# Side-chain swaps in a minibinder against a Thermus thioredoxin-like protein

The surface the binder covers is mostly helical, with a few adjoining loops, and mixes nonpolar and charged side chains. It belongs to a thioredoxin-like fold domain-containing protein from Thermus, of which the sequence here may be one domain.

Target: MVAGGLILALGFLWAWTGVPREPVVLTPWLMAEAWPRRGEPYVLVFTDPLCPFCQRLEAGLAGDDALKPYVRFAPVLGHEGSYEAWLFRLVHEGWSEDEARVWLERGAEEARASGVRLTPTTVVVDGGVSKKTLVGFTAYARWRKEVMDALAGR

Starting minibinder, 67 residues: MTKKEFFKQFKKELDAYAEELKEEYKKENGEDSEGIEDVFNEIEALAYYDMSKSFPKKYRKFLKENA

Here is the predicted structure of the unmutated complex.
Amino acid sequence: MVAGGLILALGFLWAWTGVPREPVVLTPWLMAEAWPRRGEPYVLVFTDPLCPFCQRLEAGLAGDDALKPYVRFAPVLGHEGSYEAWLFRLVHEGWSEDEARVWLERGAEEARASGVRLTPTTVVVDGGVSKKTLVGFTAYARWRKEVMDALAGR
Amino acid sequence: MTKKEFFKQFKKELDAYAEELKEEYKKENGEDSEGIEDVFNEIEALAYYDMSKSFPKKYRKFLKENA
């Protein structure tokens, strides 16, 4: 900790970079209803179809047959039009519009209740608890390595 | 036009767009290029996200016209 007249600036920077973030809260709904439903271990990705980083993560994931079977999604509505983009995604995947709307409205509430503030946010879940939380995304290979290590207990 | 028909038509346009991009890739790189299946998966994802950006405005317009 730095003291003195620079405390506000340095303390803000220290608090911004050095303060522990609250963990993502795995609500009962998220554990049960994140899509697709899967048993543990799984990789929960909080995602928004209109978020550019989410798009890059999911483009990498599309070709990853080893990791895809573990992945579940929780909906975030971070942009104007995110609700409609999500709706298209779910209907494209075979959902009725009514089922998709119910899931999206509840899922967005649960994602907010989880404390997620940035997309994408990734949580590796085993034993009903978070084994790893990754906030944000930089590169698929790095994200993938961290996720695979966590799935393996590393 | 029903909502179901609207989604089906938009999906049909998406699939056609993805196939156009795959055909362009094959013309430039050949059908036997290394890793082409992975590239096609990325093209499908790209096409999806390109089209999904236009979906909210188109759907809102459809709903207004069919209210």

Every structure and every verdict on binding is computed, not measured. Each trial alters the best design so far, called the reference, and is compared with it. Swaps are always in the binder.

## Trial 1

When R60N is introduced, the predicted complex is weaker. A long, positive side chain on binder helix 2 becomes a short amide, but neither design docks convincingly, so contacts cannot explain the loss.

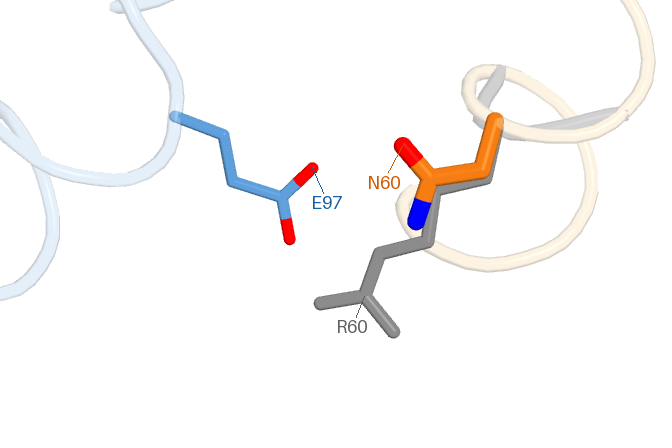
R60N near target E97, with the old binder laid onto the new pose, the old side chain gray, the new one orange and target residues blue. These views use one predicted model apiece and draw its polar contacts as dashes; a bond that most other predictions lack is treated as absent in the text.

## Trial 2

For Y49K, the predicted change in binding is a decrease. Lysine replaces an aromatic ring on helix 2 with a flexible, charged chain. There is still no reliable placement to interpret.

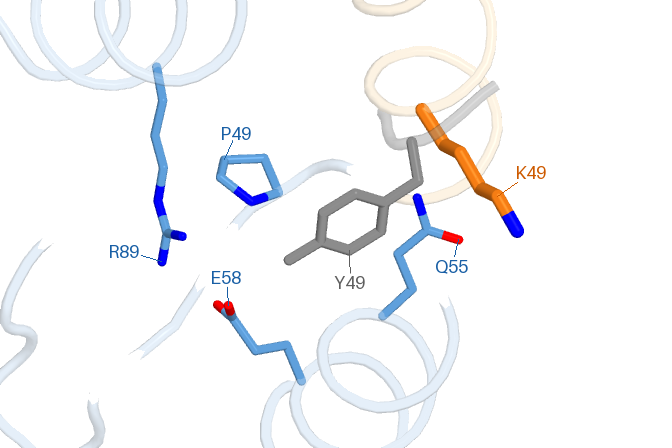
Y49K with target P49, Q55, E58 and R89.

## Trial 3

With Y49A, the modelled binder appears to bind more tightly. It now settles into a definite position, with A49 against target Q55. Since alanine outperforms both tyrosine and lysine, this spot probably has little room, and a methyl group may let the helix approach closely. Y49A is carried forward.

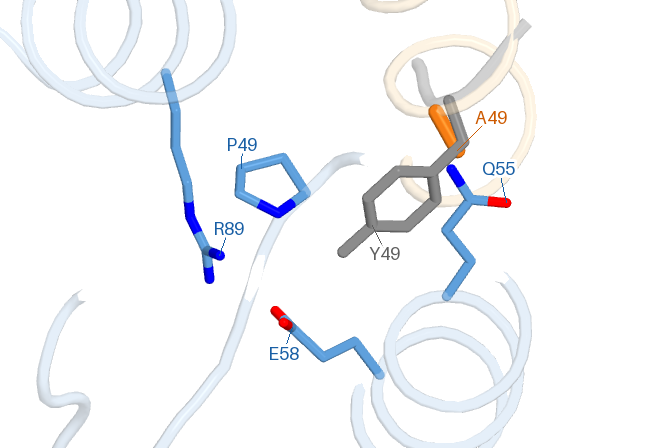
Y49A with target P49, Q55, E58 and R89.

## Trial 4

The F7I+N41S variant is expected to bind less tightly than the reference. There, F7 on helix 1 lies against target L87 and V91, and N41 on helix 2 meets target A62. Both side chains shrink and the docking becomes uncertain; either swap could be responsible.

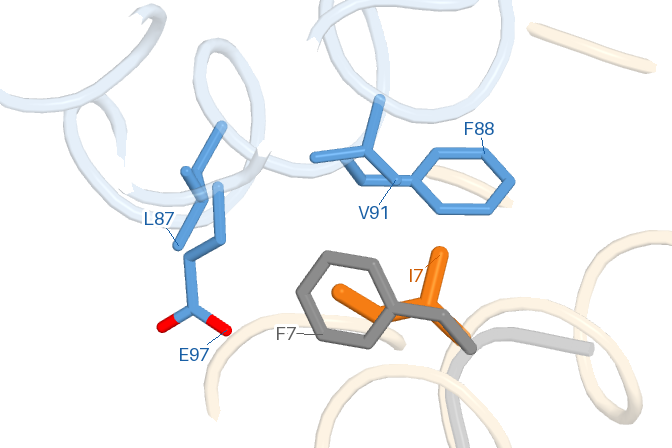
F7I with target L87, F88, V91 and E97.

## Trial 5

The P56T form is predicted to grip the target far less tightly. P56 on helix 2 nestles against target G81 and E84, whereas the threonine variant has no dependable placement. Proline's compact ring may supply both a close fit and a useful backbone constraint.

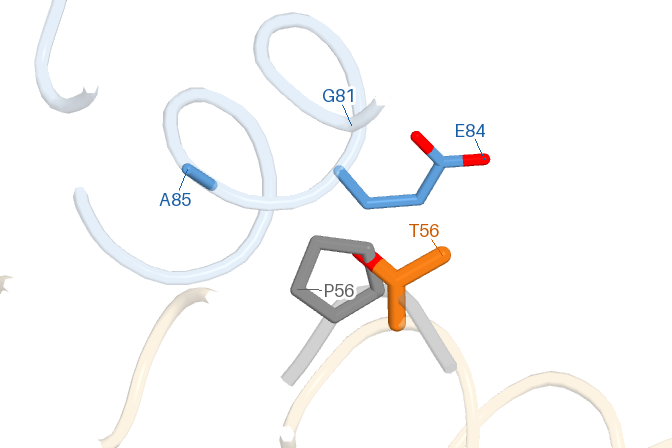
P56T with target G81, E84 and A85.

## Trial 6

When F7Q is introduced, the computed complex is much weaker and its arrangement unclear. The ring that covers target L87 and V91 gives way to a polar amide, presumably a poor partner for two aliphatic side chains.

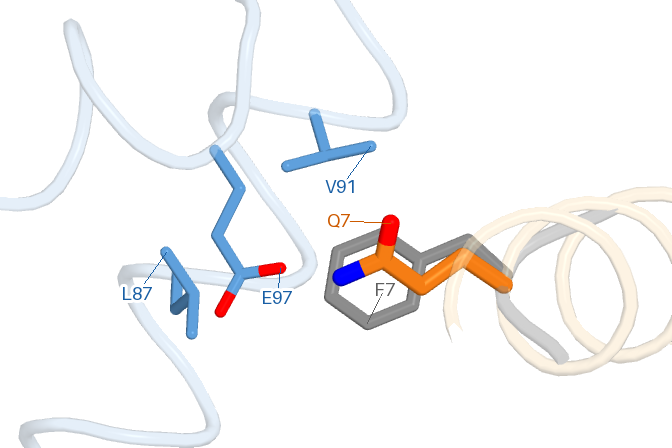
F7Q, laid onto the earlier pose, with target L87, V91 and E97.

## Trial 7

For E42W, predicted binding decreases. E42 on helix 2 only grazes target A59, G60, A62 and G63, and with tryptophan the binder cannot be placed reliably. Alanines and glycines offer little relief, so an indole may be too bulky to lie between the helices.

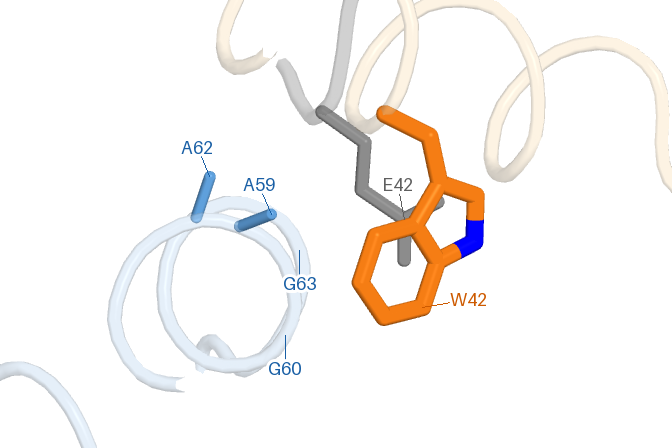
E42W with target A59, G60, A62 and G63.

## Trial 8

With L14Y, the modelled binder appears to bind less tightly. L14 on helix 1 rests on target F88 and H92, while the variant lacks a settled position. The larger, stiffer tyrosine may fit those rings less well.

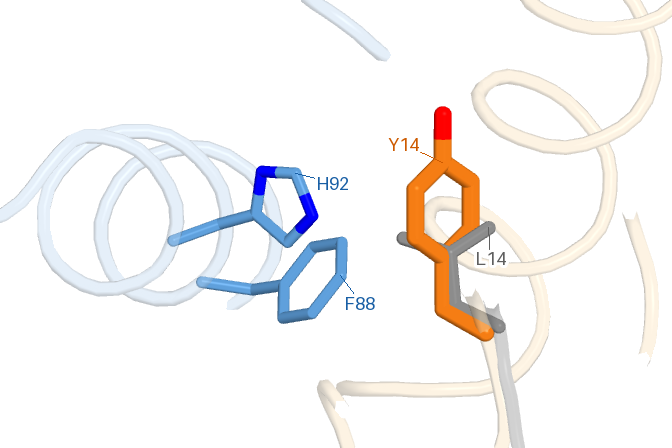
L14Y with target F88 and H92.

## Trial 9

The F10W variant is expected to bind about as well as the reference. Either ring on helix 1 contacts target F88. Binder E42 and Y48 pick up contacts with target A59 and P49, respectively, but without a clear net benefit, and the swap is not kept.

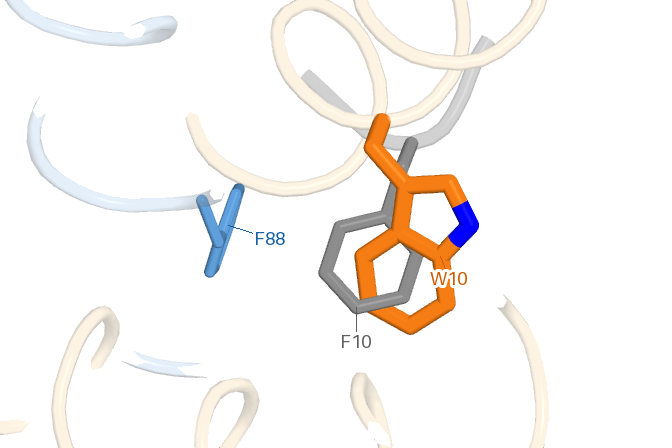
F10W with target F88.

## Trial 10

The Y59R form has a weaker predicted grip. Y59 on helix 2 does two jobs, leaning on target L87 and hydrogen bonding to target E97. Arginine could in principle pair with that glutamate, yet no convincing complex emerges, suggesting that the ring's shape matters.

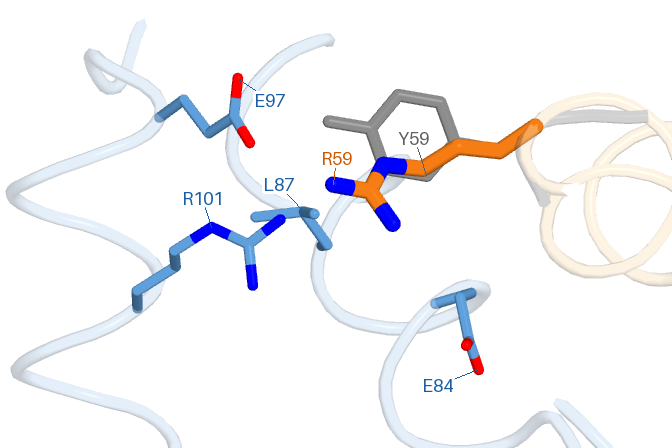
Y59R, laid onto the earlier pose, with target E84, L87, E97 and R101.

## Trial 11

When E42I is introduced, the predicted complex is much tighter. Where glutamate skims the surface, isoleucine sits against target A59 and G63, and binder Y48 gains contact with target P49. A medium-sized nonpolar side chain seems to suit this patch, avoiding both glutamate's charge and tryptophan's bulk. E42I joins Y49A in the reference.

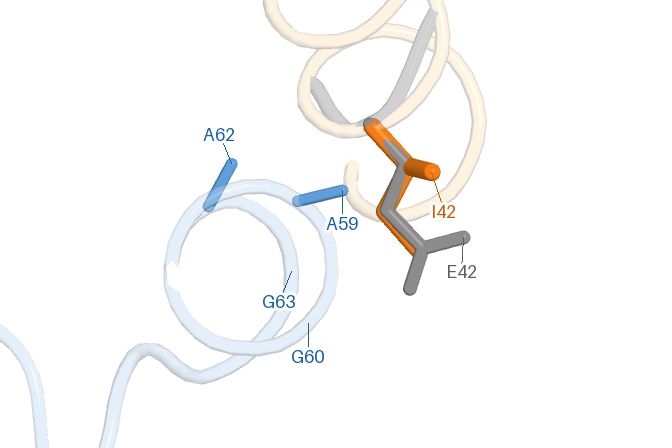
E42I with target A59, G60, A62 and G63.

## Trial 12

For L46S, the computed change in binding is a large decrease. L46 on helix 2 covers target A59, whereas serine makes no lasting contact. Binder I42 and A45 also lose target A59, and binder D38 loses target G63, so the leucine probably helps seat this whole stretch of helix.

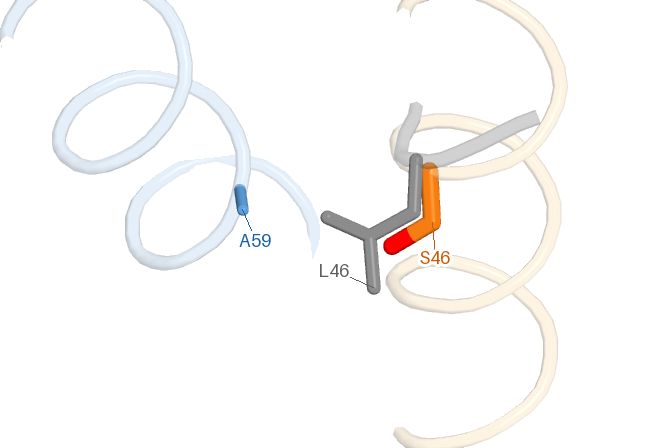
L46S with target A59.

## Trial 13

With F7D+L14N, the modelled binder appears to bind far less tightly. In the reference, F7 touches target L87, F88 and V91, and L14 shares F88. The variant has no trustworthy docking. A carboxylate and an amide are likely costly to bury on this nonpolar patch, though their effects cannot be separated.

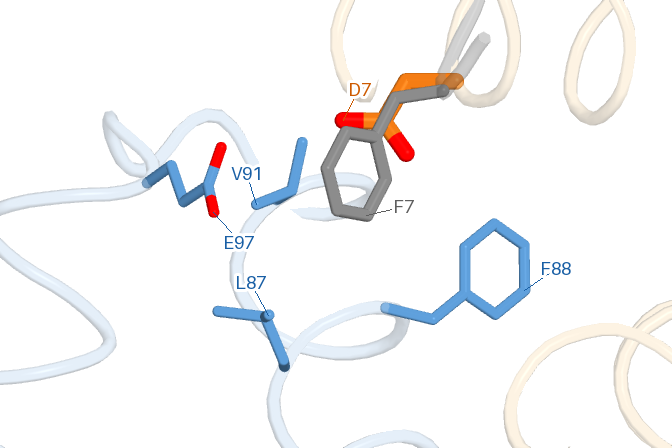
F7D, laid onto the earlier pose, with target L87, F88, V91 and E97.

## Trial 14

The F55G variant is expected to bind much less tightly than the reference. F55 on helix 2 lies across target E84 and F88. Glycine removes that packing surface and may also loosen the helix, either of which could explain why the binder no longer finds a definite position.

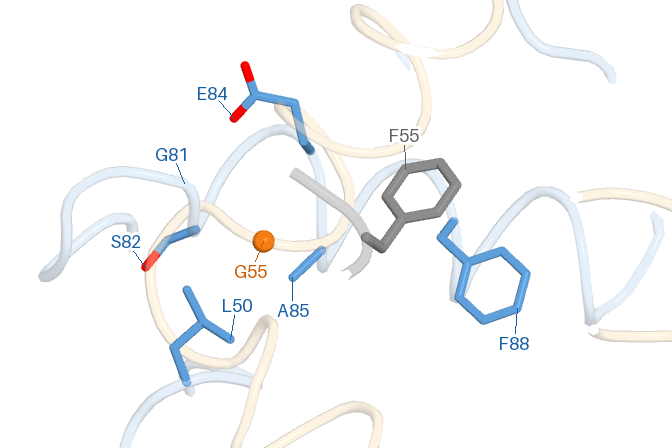
F55G, laid onto the earlier pose, with target L50, G81, S82, E84, A85 and F88.

## Trial 15

The K3R form is predicted to grip about as tightly as the reference. Both side chains, early in helix 1, form a salt bridge with target E97 and lie near the like charge of target R101. Arginine adds packing against E97 to no evident advantage, so K3 stays.

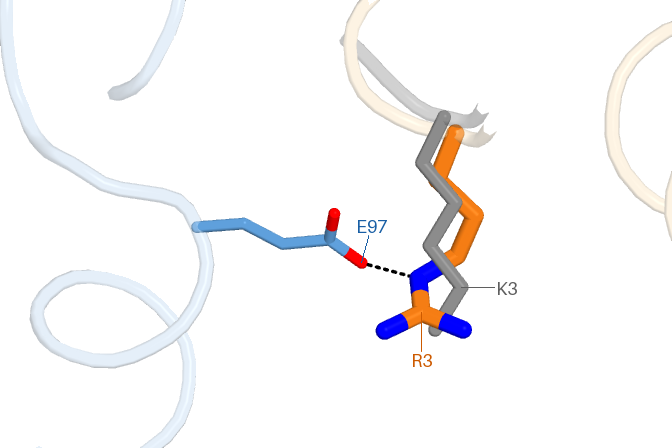
K3R with target E97.

## Trial 16

When P56H+R60H is introduced, the computed complex is far weaker, with no well-defined geometry. In the reference, P56 fits against target G81 and E84, and R60 forms salt bridges with target E80 and E84. Histidine is bulkier than proline and, unlike arginine, mostly neutral, so both fit and charge pairing may suffer.

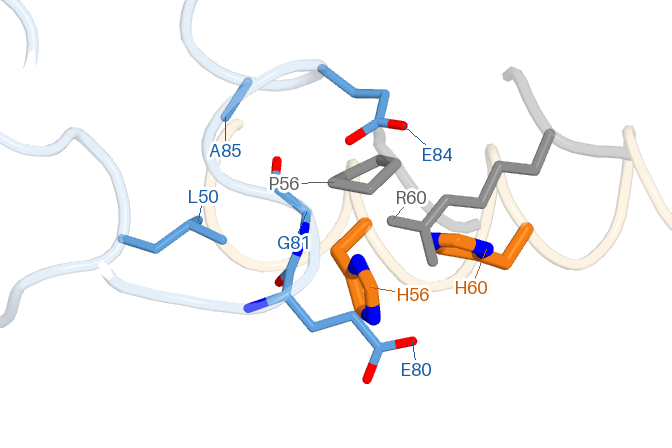
P56H+R60H with target L50, E80, G81, E84 and A85.

## Trial 17

For F10Q+D38E, the predicted change in binding is a large increase. Q10 keeps the contact with target F88, and E38 on helix 2, like the aspartate, touches target G63 near the negative charge of target D65.

Elsewhere, binder D15 gains a hydrogen bond to target H92 and binder M51 reaches target F88, while binder F7 leaves F88 and binder A45 leaves target A59. The helices may have resettled, but the contacts do not clearly explain the gain, and neither swap can be credited alone. Both enter the reference.

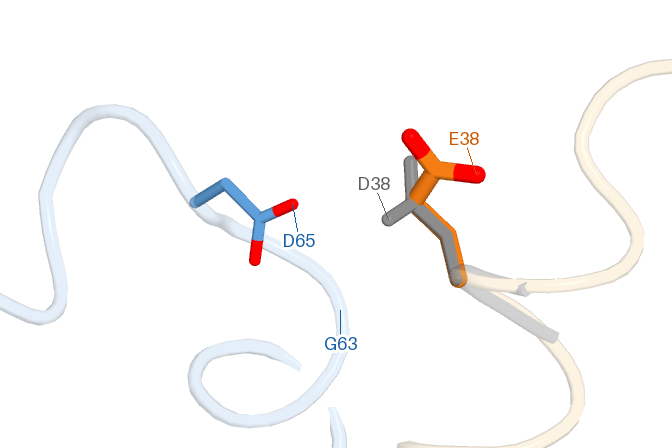
D38E with target G63 and D65.

## Trial 18

With F7Y+E38R, the modelled binder appears to bind much less tightly. Of F7's target partners, L87, V91 and E97, tyrosine retains only V91. Arginine removes the like charge beside target D65, but gives up target G63 and finds no stable partner. Binder I42 and Y48 also lose target A59 and P49, respectively. Either swap could drive this wider disruption.

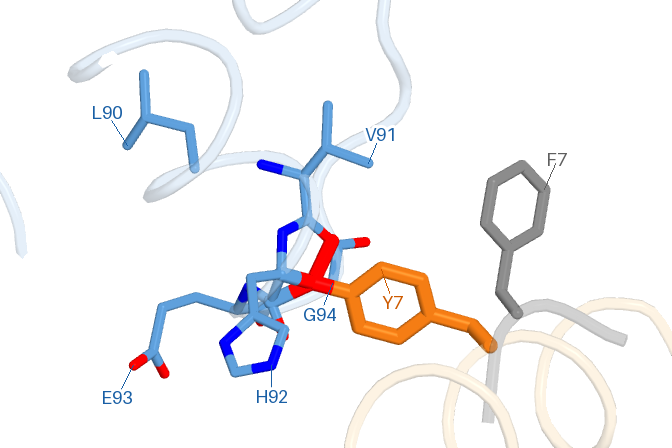
F7Y, with the old binder laid onto the new pose, beside target L90, V91, H92, E93 and G94.

## Trial 19

The F55E variant is expected to bind far less tightly than the reference. A carboxylate replaces the ring lying on target E84 and F88, and the docking becomes unreliable. Repulsion from E84 may contribute, but glycine also fares badly here, so loss of the ring is the simpler explanation.

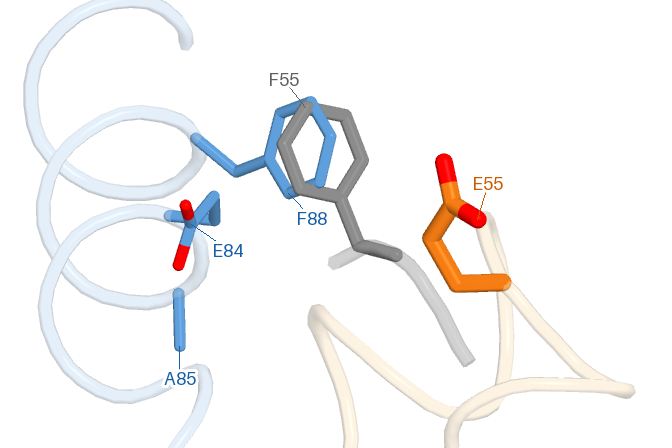
F55E with target E84, A85 and F88.

## What this target wants from a binder

The best design is that of trial 17, carrying F10Q+D38E+E42I+Y49A. It is predicted to bind far better than the start, with a confidently modelled interface.

Final sequence: MTKKEFFKQQKKELDAYAEELKEEYKKENGEDSEGIEEVFNIIEALAYADMSKSFPKKYRKFLKENA

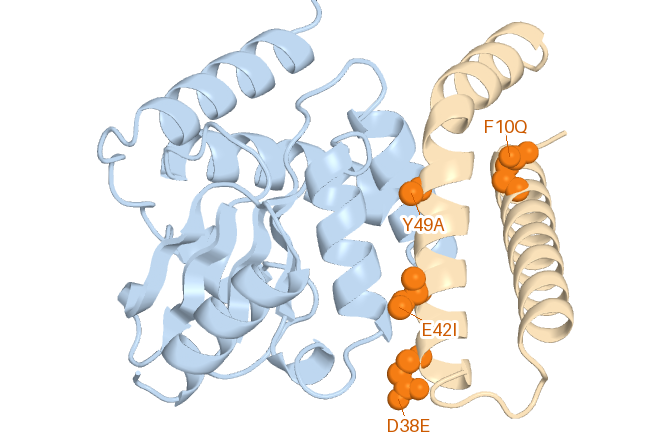
The whole final complex, with the target pale blue, the binder pale orange and side chains that differ from the start as orange spheres.

Along the target helix from Q55 to G63, the predictions favor nonpolar side chains of carefully matched size: alanine at binder position 49, isoleucine at 42 and leucine at 46. They disfavor long side chains at 49, glutamate or tryptophan at 42, and serine at 46.

Around target L87, F88, V91 and H92, they favor keeping binder F7, L14, F55 and Y59. Polar or charged replacements fare poorly, as do tyrosine at 14 and glycine at 55. Position 10 is more forgiving, accepting tryptophan or, alongside D38E, glutamine. Binder Y48, never varied, contacts target P49, F88 and R89 and hydrogen bonds to the backbone of target A85.

Near the acidic residues, the predictions favor keeping binder P56 against target G81 and E84, R60 paired with target E84, and either lysine or arginine at position 3 paired with target E97. An opposite charge nearby does not by itself justify a swap: arginine at 59 lowers predicted binding despite target E97, probably because the packing it replaces is worth more.